Biochemist: The target is 50S ribosomal protein L7ae from Veillonellaceae.

Target sequence: MTLEDLKQSSAVVGMKETQRAVEKKMAQCVFVASDCDEEIIQFLNNICIQYGVPIISSFTKKEIGRACHIKVKASACAVIDFR

Starting minibinder: SDKAKVEELKQRLRVMLSNYLNFIKKAVKRMKGDSKEAKAFMLEMLKPFKTSAAGFALMNKSKLSKKGYEKVKKFAIKMIKEFEKEVLKLMAQQ

This is the structural model for those sequences.
Amino acid sequence: MTLEDLKQSSAVVGMKETQRAVEKKMAQCVFVASDCDEEIIQFLNNICIQYGVPIISSFTKKEIGRACHIKVKASACAVIDFR
Amino acid sequence: SDKAKVEELKQRLRVMLSNYLNFIKKAVKRMKGDSKEAKAFMLEMLKPFKTSAAGFALMNKSKLSKKGYEKVKKFAIKMIKEFEKEVLKLMAQQ
Repeated sequence: MTLEDLKQSSAVVGMKETQRAVEKKMAQCVFVASDCDEEIIQFLNNICIQYGVPIISSFTKKEIGRACHIKVKASACAVIDFR
Repeated sequence: SDKAKVEELKQRLRVMLSNYLNFIKKAVKRMKGDSKEAKAFMLEMLKPFKTSAAGFALMNKSKLSKKGYEKVKKFAIKMIKEFEKEVLKLMAQQ
């Protein structure tokens, strides 16, 4: 999964929205920013592991924010639907 | 019972395997025409799955007897090996 795939997909943005999407079994994969606090990375890893959702942590907050088409950095997003 | 919990956790590991393979297949479809990029992506997914499967077993250790945990741990290793085999199969098709 690349940033280009994220840009073209339907996604929710933010840690709470990401957590909710995973718990509702709506998330097909999760991006978590590599430059987040380790606590945030660990938290999202744990819920994704618990629910069997693929998680990618190789992109920065800036890269994720830009791929989700927002003006601010994003700690996390969840892909709901691949286009 | 511990036996029922072990079987539940094994099934959840099977679901995790399926989710990762389906994710890879969808992503690779979008890379049609670039076999090298698709193969590199698939190889990069080996570590994330290994980490997640091993982490799942460890996350549930406190819910299991020593024998139950060893069964789930062995199954997680089996799923990691199966994932690697399926990834190699997909790579051969690229």

Structural biologist: All structures and binding effects here are computed, and would need experiments to confirm them.

Biochemist: Is binding lost with tryptophan in place of the binder's Arg30 and glutamine in place of Ser52?

Structural biologist: Yes, predicted binding declines, so the starting design remains the reference, our best so far. Arg30, on helix 1, forms a salt bridge with target Asp5, which tryptophan cannot do. Ser52, on helix 2, grazes target Ile49. The variant has no reliable pose, and neither swap can be singled out.

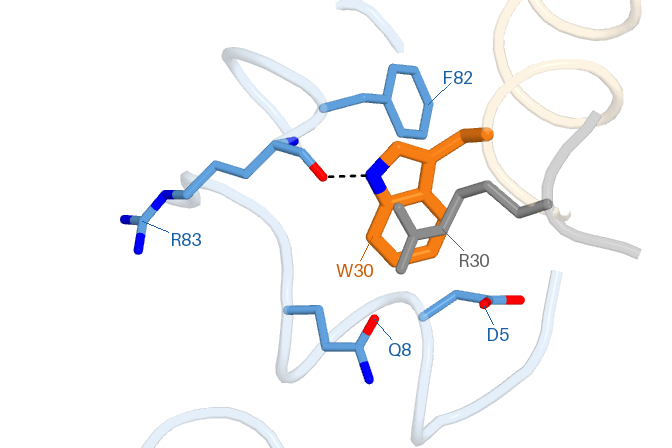
Tryptophan (orange) in place of Arg30 (gray), with target Asp5, Gln8, Phe82 and Arg83 (blue). Throughout, dashed lines are the polar contacts of just the one model drawn; the text goes by what most predictions agree on, which may be fewer bonds.

Biochemist: Can phenylalanine in place of Tyr20, with lysine in place of Glu37, be regarded as beneficial?

Structural biologist: No, the pair is predicted to be inconsequential and isn't kept. Either ring on helix 1 rests against target Pro54, suggesting the hydroxyl is dispensable. Lys37, on helix 2, makes fuller contact with target Thr2.

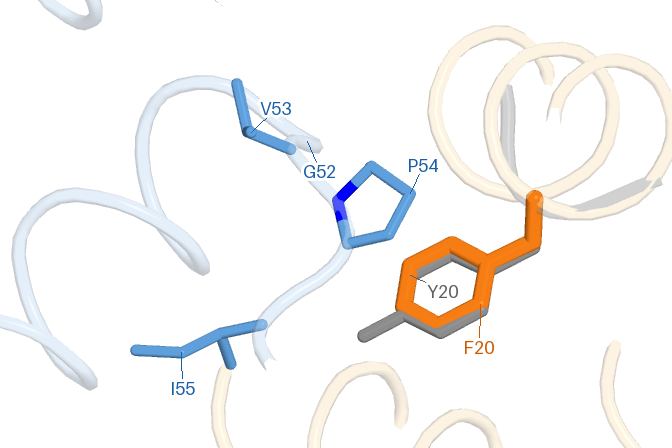
Phenylalanine in place of Tyr20, near target Pro54.

Biochemist: Does arginine in place of Glu37 weaken or strengthen the association?

Structural biologist: It weakens it in the prediction. Glu37 only brushes target Thr2, and the variant can't be placed confidently, so the contacts offer no explanation.

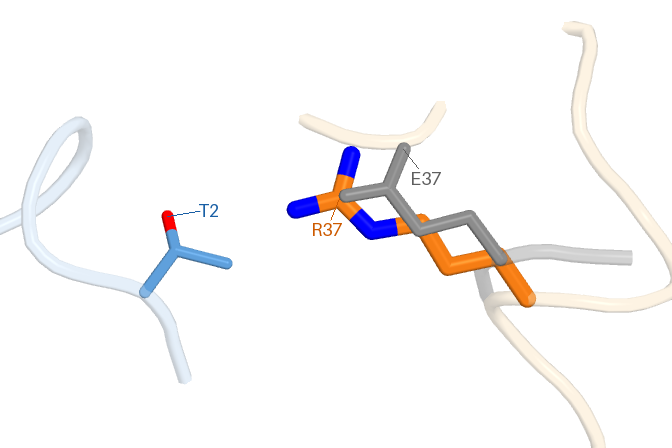
Arginine in place of Glu37, with target Thr2.

Biochemist: I'm curious whether leucine in place of Phe41 and tyrosine in place of Phe56 leave the target bound more firmly.

Structural biologist: No, less firmly, as modelled, and the pose is uncertain. These helix 2 phenylalanines cover target Met1 and Ile49, respectively. Shrinking one or adding a hydroxyl to the other may spoil hydrophobic packing.

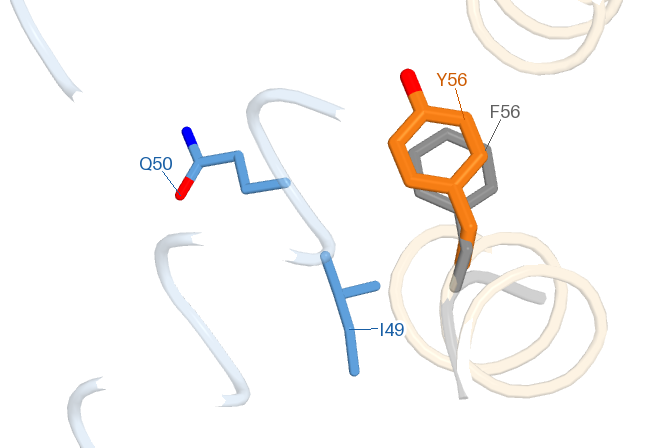
Tyrosine in place of Phe56, with target Ile49 and Gln50.

Biochemist: Is binding lost with tyrosine in place of Phe23 and glutamate in place of Arg30?

Structural biologist: Yes, predicted binding falls sharply, with no dependable pose. Phe23, on helix 1, nestles among target Met1, Cys29, Pro54, Ile56 and Phe82. A hydroxyl may suit that greasy patch poorly, and Glu30 could repel target Asp5, but this step doesn't separate the two.

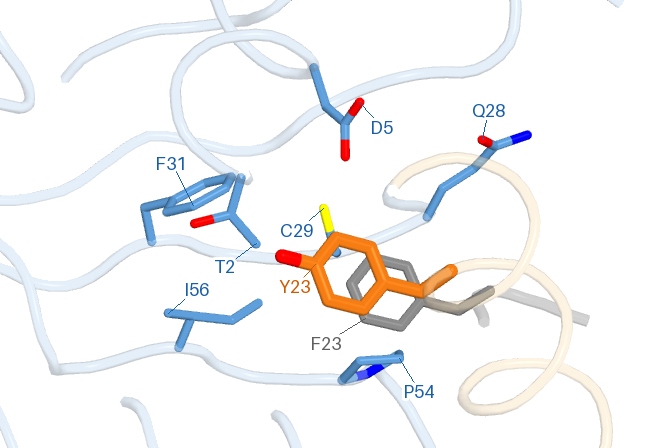
Tyrosine in place of Phe23, with target Cys29, Pro54 and Ile56.

Biochemist: Is lysine in place of Ser52 beneficial for engaging the target?

Structural biologist: No, it is predicted to be detrimental. Lysine lies against target Ile49 and binder Phe56 reaches target Gln50, but binder Arg12 loses its hydrogen bond to the Gln50 backbone. The added packing may not repay that loss.

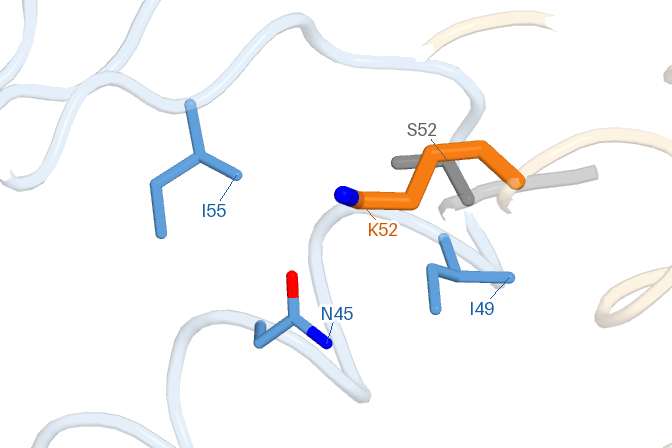
Lysine in place of Ser52, with target Asn45, Ile49 and Ile55.

Biochemist: Do arginine in place of Lys5 and lysine in place of Ile80 weaken or strengthen the association?

Structural biologist: They strengthen it in the prediction, and this becomes the reference. Neither position, on helices 1 and 3 respectively, touches the target consistently before or after, so contacts don't explain the gain.

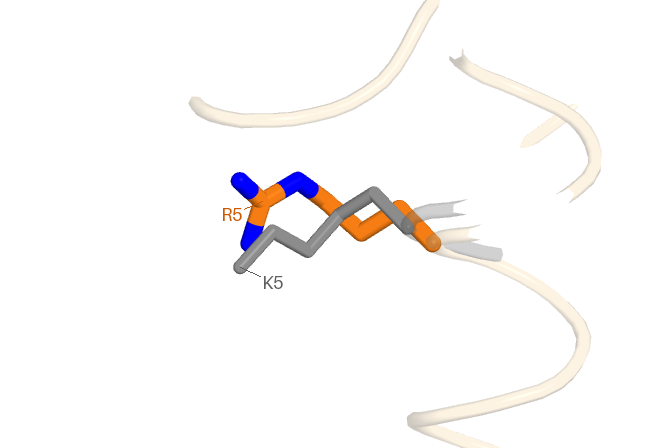
Arginine in place of Lys5, with no target residue close enough to show.

Biochemist: Does glutamine in place of Pro48 leave the target bound more firmly than the new reference does?

Structural biologist: Yes, far more firmly by prediction, and the swap is carried forward. Proline, on helix 2, hardly reaches target Ile55, whereas glutamine hydrogen-bonds to its backbone. Binder Phe56 gains contact with target Gln50, while binder Met16 and Met59 let go of target Ile49 and Gln50, respectively. The new bond probably helps, and removing proline may also steady the helix.

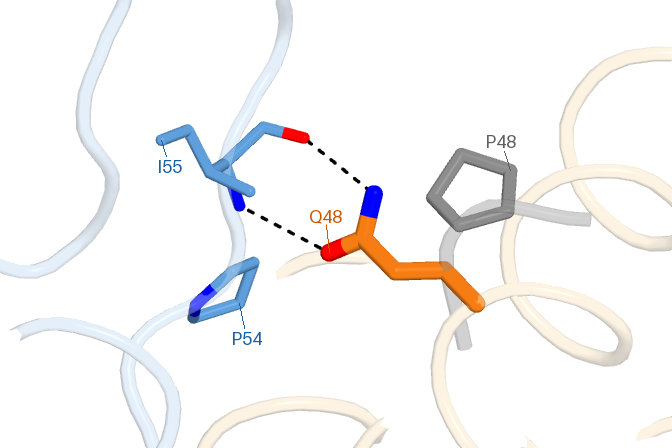
Glutamine in place of Pro48, with target Pro54 and Ile55.

Biochemist: Is binding lost with phenylalanine in place of that Gln48?

Structural biologist: Yes, computed binding declines, so glutamine stays. The ring leans on target Ile56 and Ser57 but cannot hydrogen-bond to the Ile55 backbone. Although binder Tyr20 picks up such a bond, among other rearrangements, a polar partner at position 48 seems preferable.

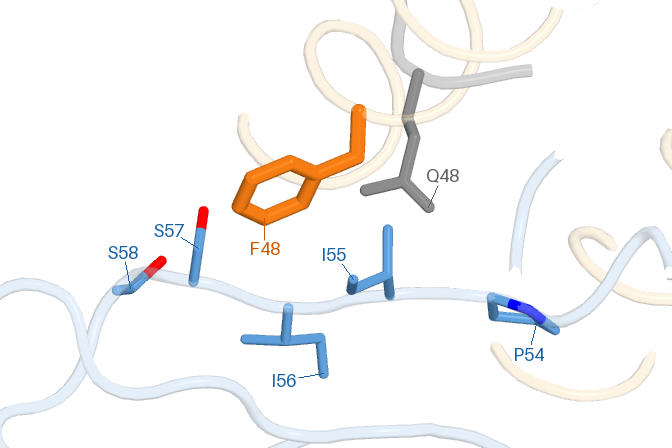
Phenylalanine in place of Gln48, with target Ile55, Ile56 and Ser57.

Biochemist: Can tryptophan in place of Gly55, with histidine in place of Phe56, be considered beneficial?

Structural biologist: No, the pair is predicted to be highly detrimental, and no trustworthy pose emerges. In the reference, Gly55 on helix 2 skims target Ile49, and Phe56 covers target Ile49 and Gln50. Tryptophan might crowd that spot, or the more polar histidine might cover it poorly.

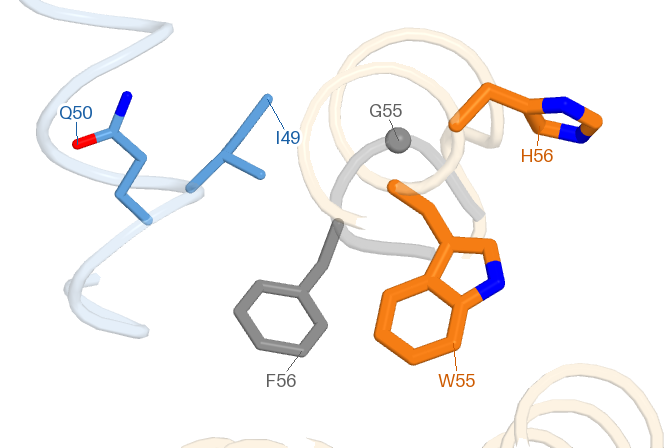
Tryptophan in place of Gly55 and histidine in place of Phe56, laid onto the earlier pose, with target Ile49 and Gln50.

Biochemist: Does lysine in place of Arg12 weaken or strengthen the association?

Structural biologist: It weakens the modelled association. Arg12, on helix 1, hydrogen-bonds to the backbone of target Gln50, while lysine finds no lasting partner. Some packing returns elsewhere, but binder Gln48 loses its bond and binder Phe41 leaves target Met1. Positive charge alone appears insufficient.

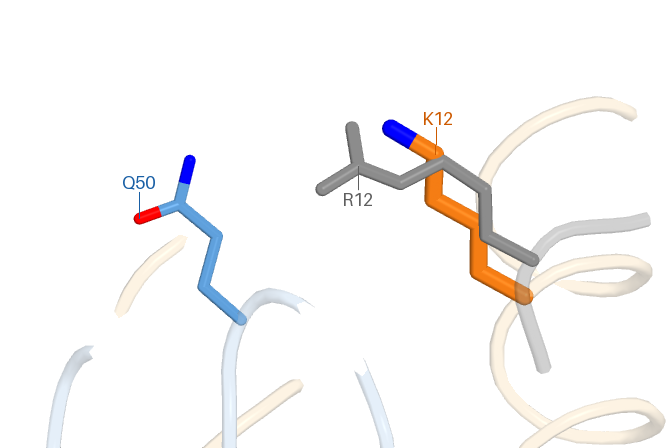
Lysine in place of Arg12, with target Gln50.

Biochemist: I'd like to know whether asparagine in place of Met16 holds the target more firmly.

Structural biologist: No, about as firmly in the prediction, so the reference stands. Both residues sit against target Gly52 from helix 1, and binder Tyr20 adds contact with target Gly52 and Val53. Methionine's length seems unnecessary.

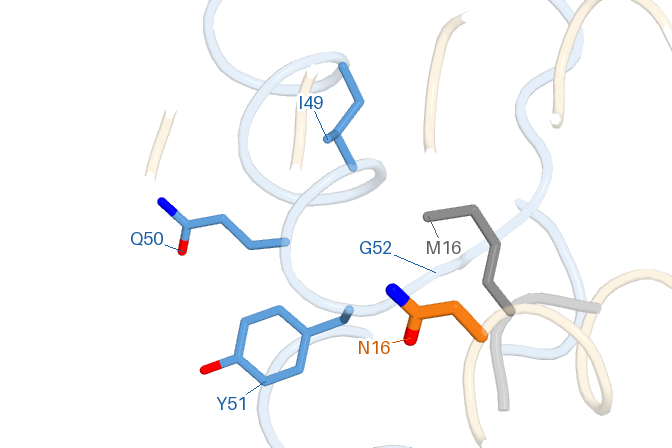
Asparagine in place of Met16, with target Ile49 through Gly52.

Biochemist: Is binding lost with leucine in place of Arg12?

Structural biologist: Yes, predicted binding drops steeply. Leucine cannot bond to the backbone of target Gln50, and binder Met59 regaining contact with that residue doesn't compensate. As with lysine, arginine's reach and hydrogen-bonding tip are probably missed.

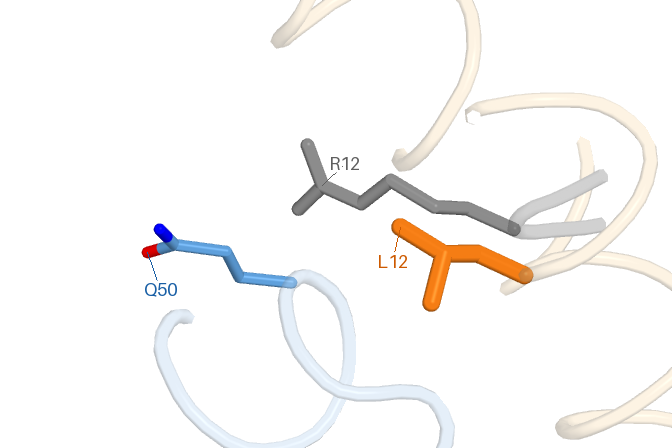
Leucine in place of Arg12, with target Gln50.

Biochemist: Are glutamate in place of Arg30 and leucine in place of Ser52 beneficial?

Structural biologist: No, they are computed to be very detrimental. Arg30's salt bridge to target Asp5 and hydrogen bond to target Gln8 give way to an acid beside Asp5. The binder shifts, its Leu52 meets target Gly52, and its Arg12, Asn19 and Lys26 lose their hydrogen bonds, with Arg12 now near the target's positive Lys25. Repulsion is a plausible cause, though leucine may contribute.

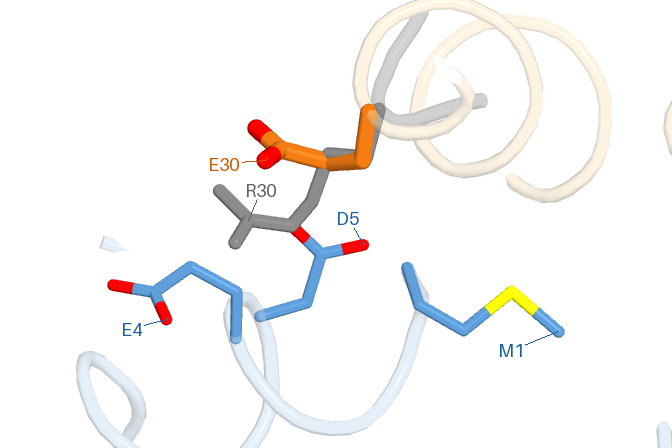
Glutamate in place of Arg30, with the old binder laid onto the new pose, near target Met1, Glu4 and Asp5.

Biochemist: Does isoleucine in place of Met16 weaken or strengthen the association?

Structural biologist: It greatly weakens the predicted association. Contact with target Gly52 persists, but binder Lys26 loses its bond to target Gln28, and binder Phe56 leaves target Gln50. Since asparagine is tolerated, isoleucine's branching next to the backbone may be the trouble.

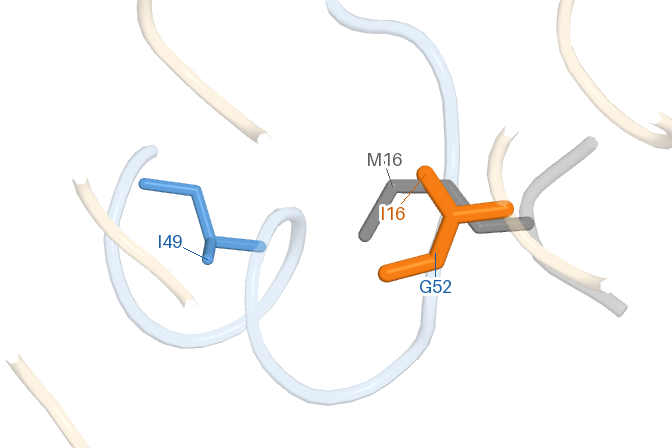
Isoleucine in place of Met16, with target Ile49 and Gly52.

Biochemist: I'm curious whether arginine in place of Glu37 and glutamate in place of Gly55 hold the target more firmly.

Structural biologist: Yes, more firmly as modelled, and both enter the reference. Arg37 only grazes target Thr2, while Glu55 rests on target Ile49, presumably through its carbon stem. Target Gln50 gains hydrogen bonds from binder Arg12 and Asn60, plus packing from Met59. Arg37 alone is unfavorable in the starting design, which hints at Glu55, but no step isolates it.

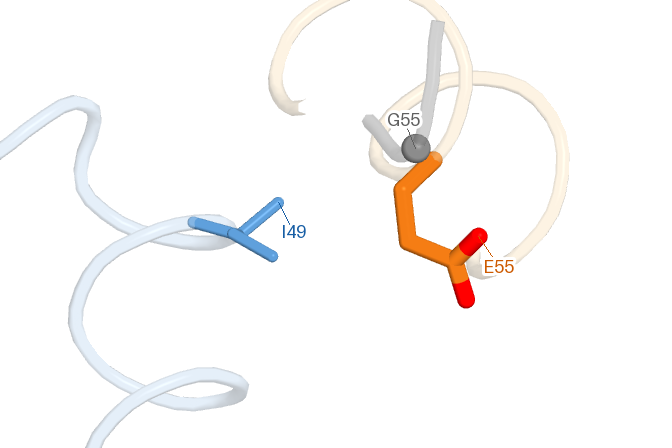
Glutamate in place of Gly55, with target Ile49.

Biochemist: Is binding lost with methionine in place of Phe56?

Structural biologist: No, predicted binding is preserved, though the swap isn't kept. Methionine still covers target Ile49, so a flexible hydrophobic chain may suffice. It gives up contact with target Gln50, and binder Arg12 loses its bond to that residue's backbone but keeps the one to its side chain.

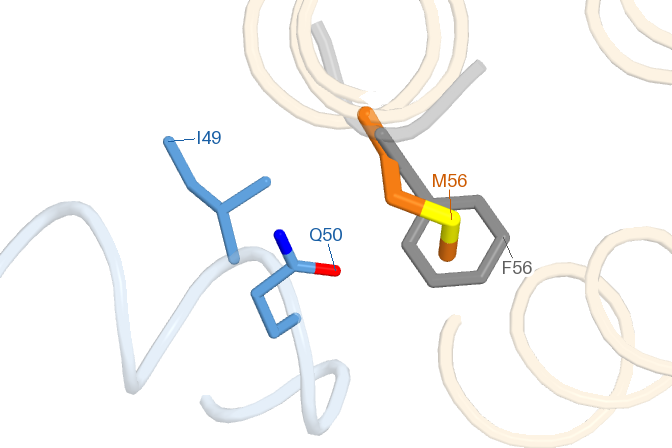
Methionine in place of Phe56, with target Ile49 and Gln50.

Biochemist: Can glycine in place of Asn60 be regarded as beneficial?

Structural biologist: No, it is inconsequential in the prediction, and Asn60 stays. Its hydrogen bond from helix 2 to target Gln50 disappears with glycine, so that bond apparently adds little.

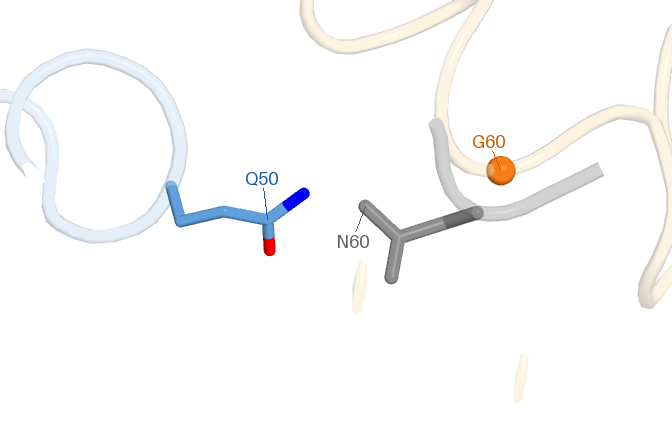
Glycine in place of Asn60, with target Gln50.

Biochemist: Do glutamine in place of Glu44 and asparagine in place of Ser52 weaken or strengthen the association?

Structural biologist: They do neither, as computed, so the reference is unchanged. Position 44, on helix 2, has no stable target contact either way. Asn52 settles against target Ile49 and binder Arg37 forms a salt bridge with target Asp5, without evident benefit.

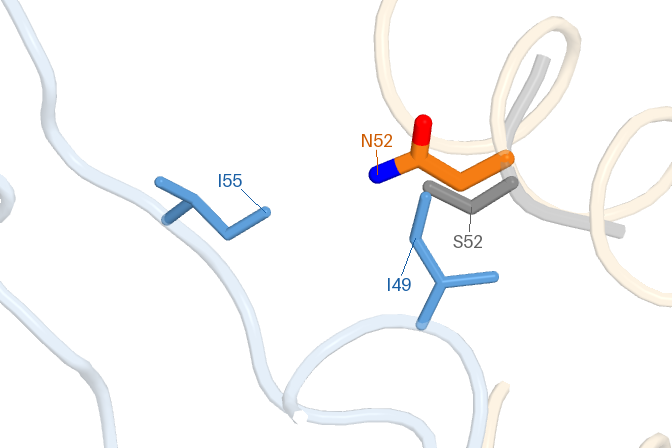
Asparagine in place of Ser52, with target Ile49 and Ile55.

Biochemist: Which design comes out best overall?

Structural biologist: The one carrying Arg5, Arg37, Gln48, Glu55 and Lys80. It is predicted to bind far better than the start, with a confidently modelled interface.

Its sequence is: SDKARVEELKQRLRVMLSNYLNFIKKAVKRMKGDSKRAKAFMLEMLKQFKTSAAEFALMNKSKLSKKGYEKVKKFAIKMKKEFEKEVLKLMAQQ

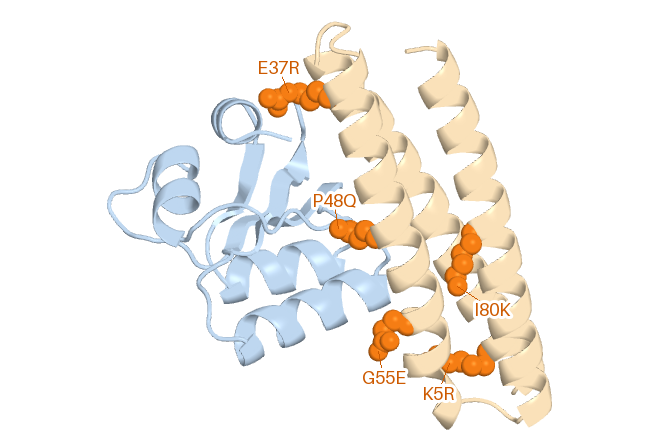
The final complex, with the target pale blue, the binder pale orange and side chains that differ from the start as orange spheres.

Biochemist: What does this target want from a binder?

Structural biologist: The predictions favor hydrophobic packing ringed by polar contacts. Binder Phe23 fills the patch around target Pro54, Ile56 and Phe82, with an aromatic ring at binder position 20 alongside and Phe41 on target Met1. Binder Glu55, Met59 and either phenylalanine or methionine at 56 cover target Ile49.

They also favor hydrogen bonds to the target's backbone, from binder Arg12 to Gln50, Asn19 to Gly52 and Gln48 to Ile55. Binder Lys26 and Arg30 add partners for target Gln28 and Asp5.

On the binder, they disfavor lysine or leucine at 12, isoleucine at 16, proline or phenylalanine at 48 and lysine at 52. Glutamate at 30, tyrosine at 23, tryptophan at 55 and polar rings at 56 look risky too, though only on the evidence of paired swaps.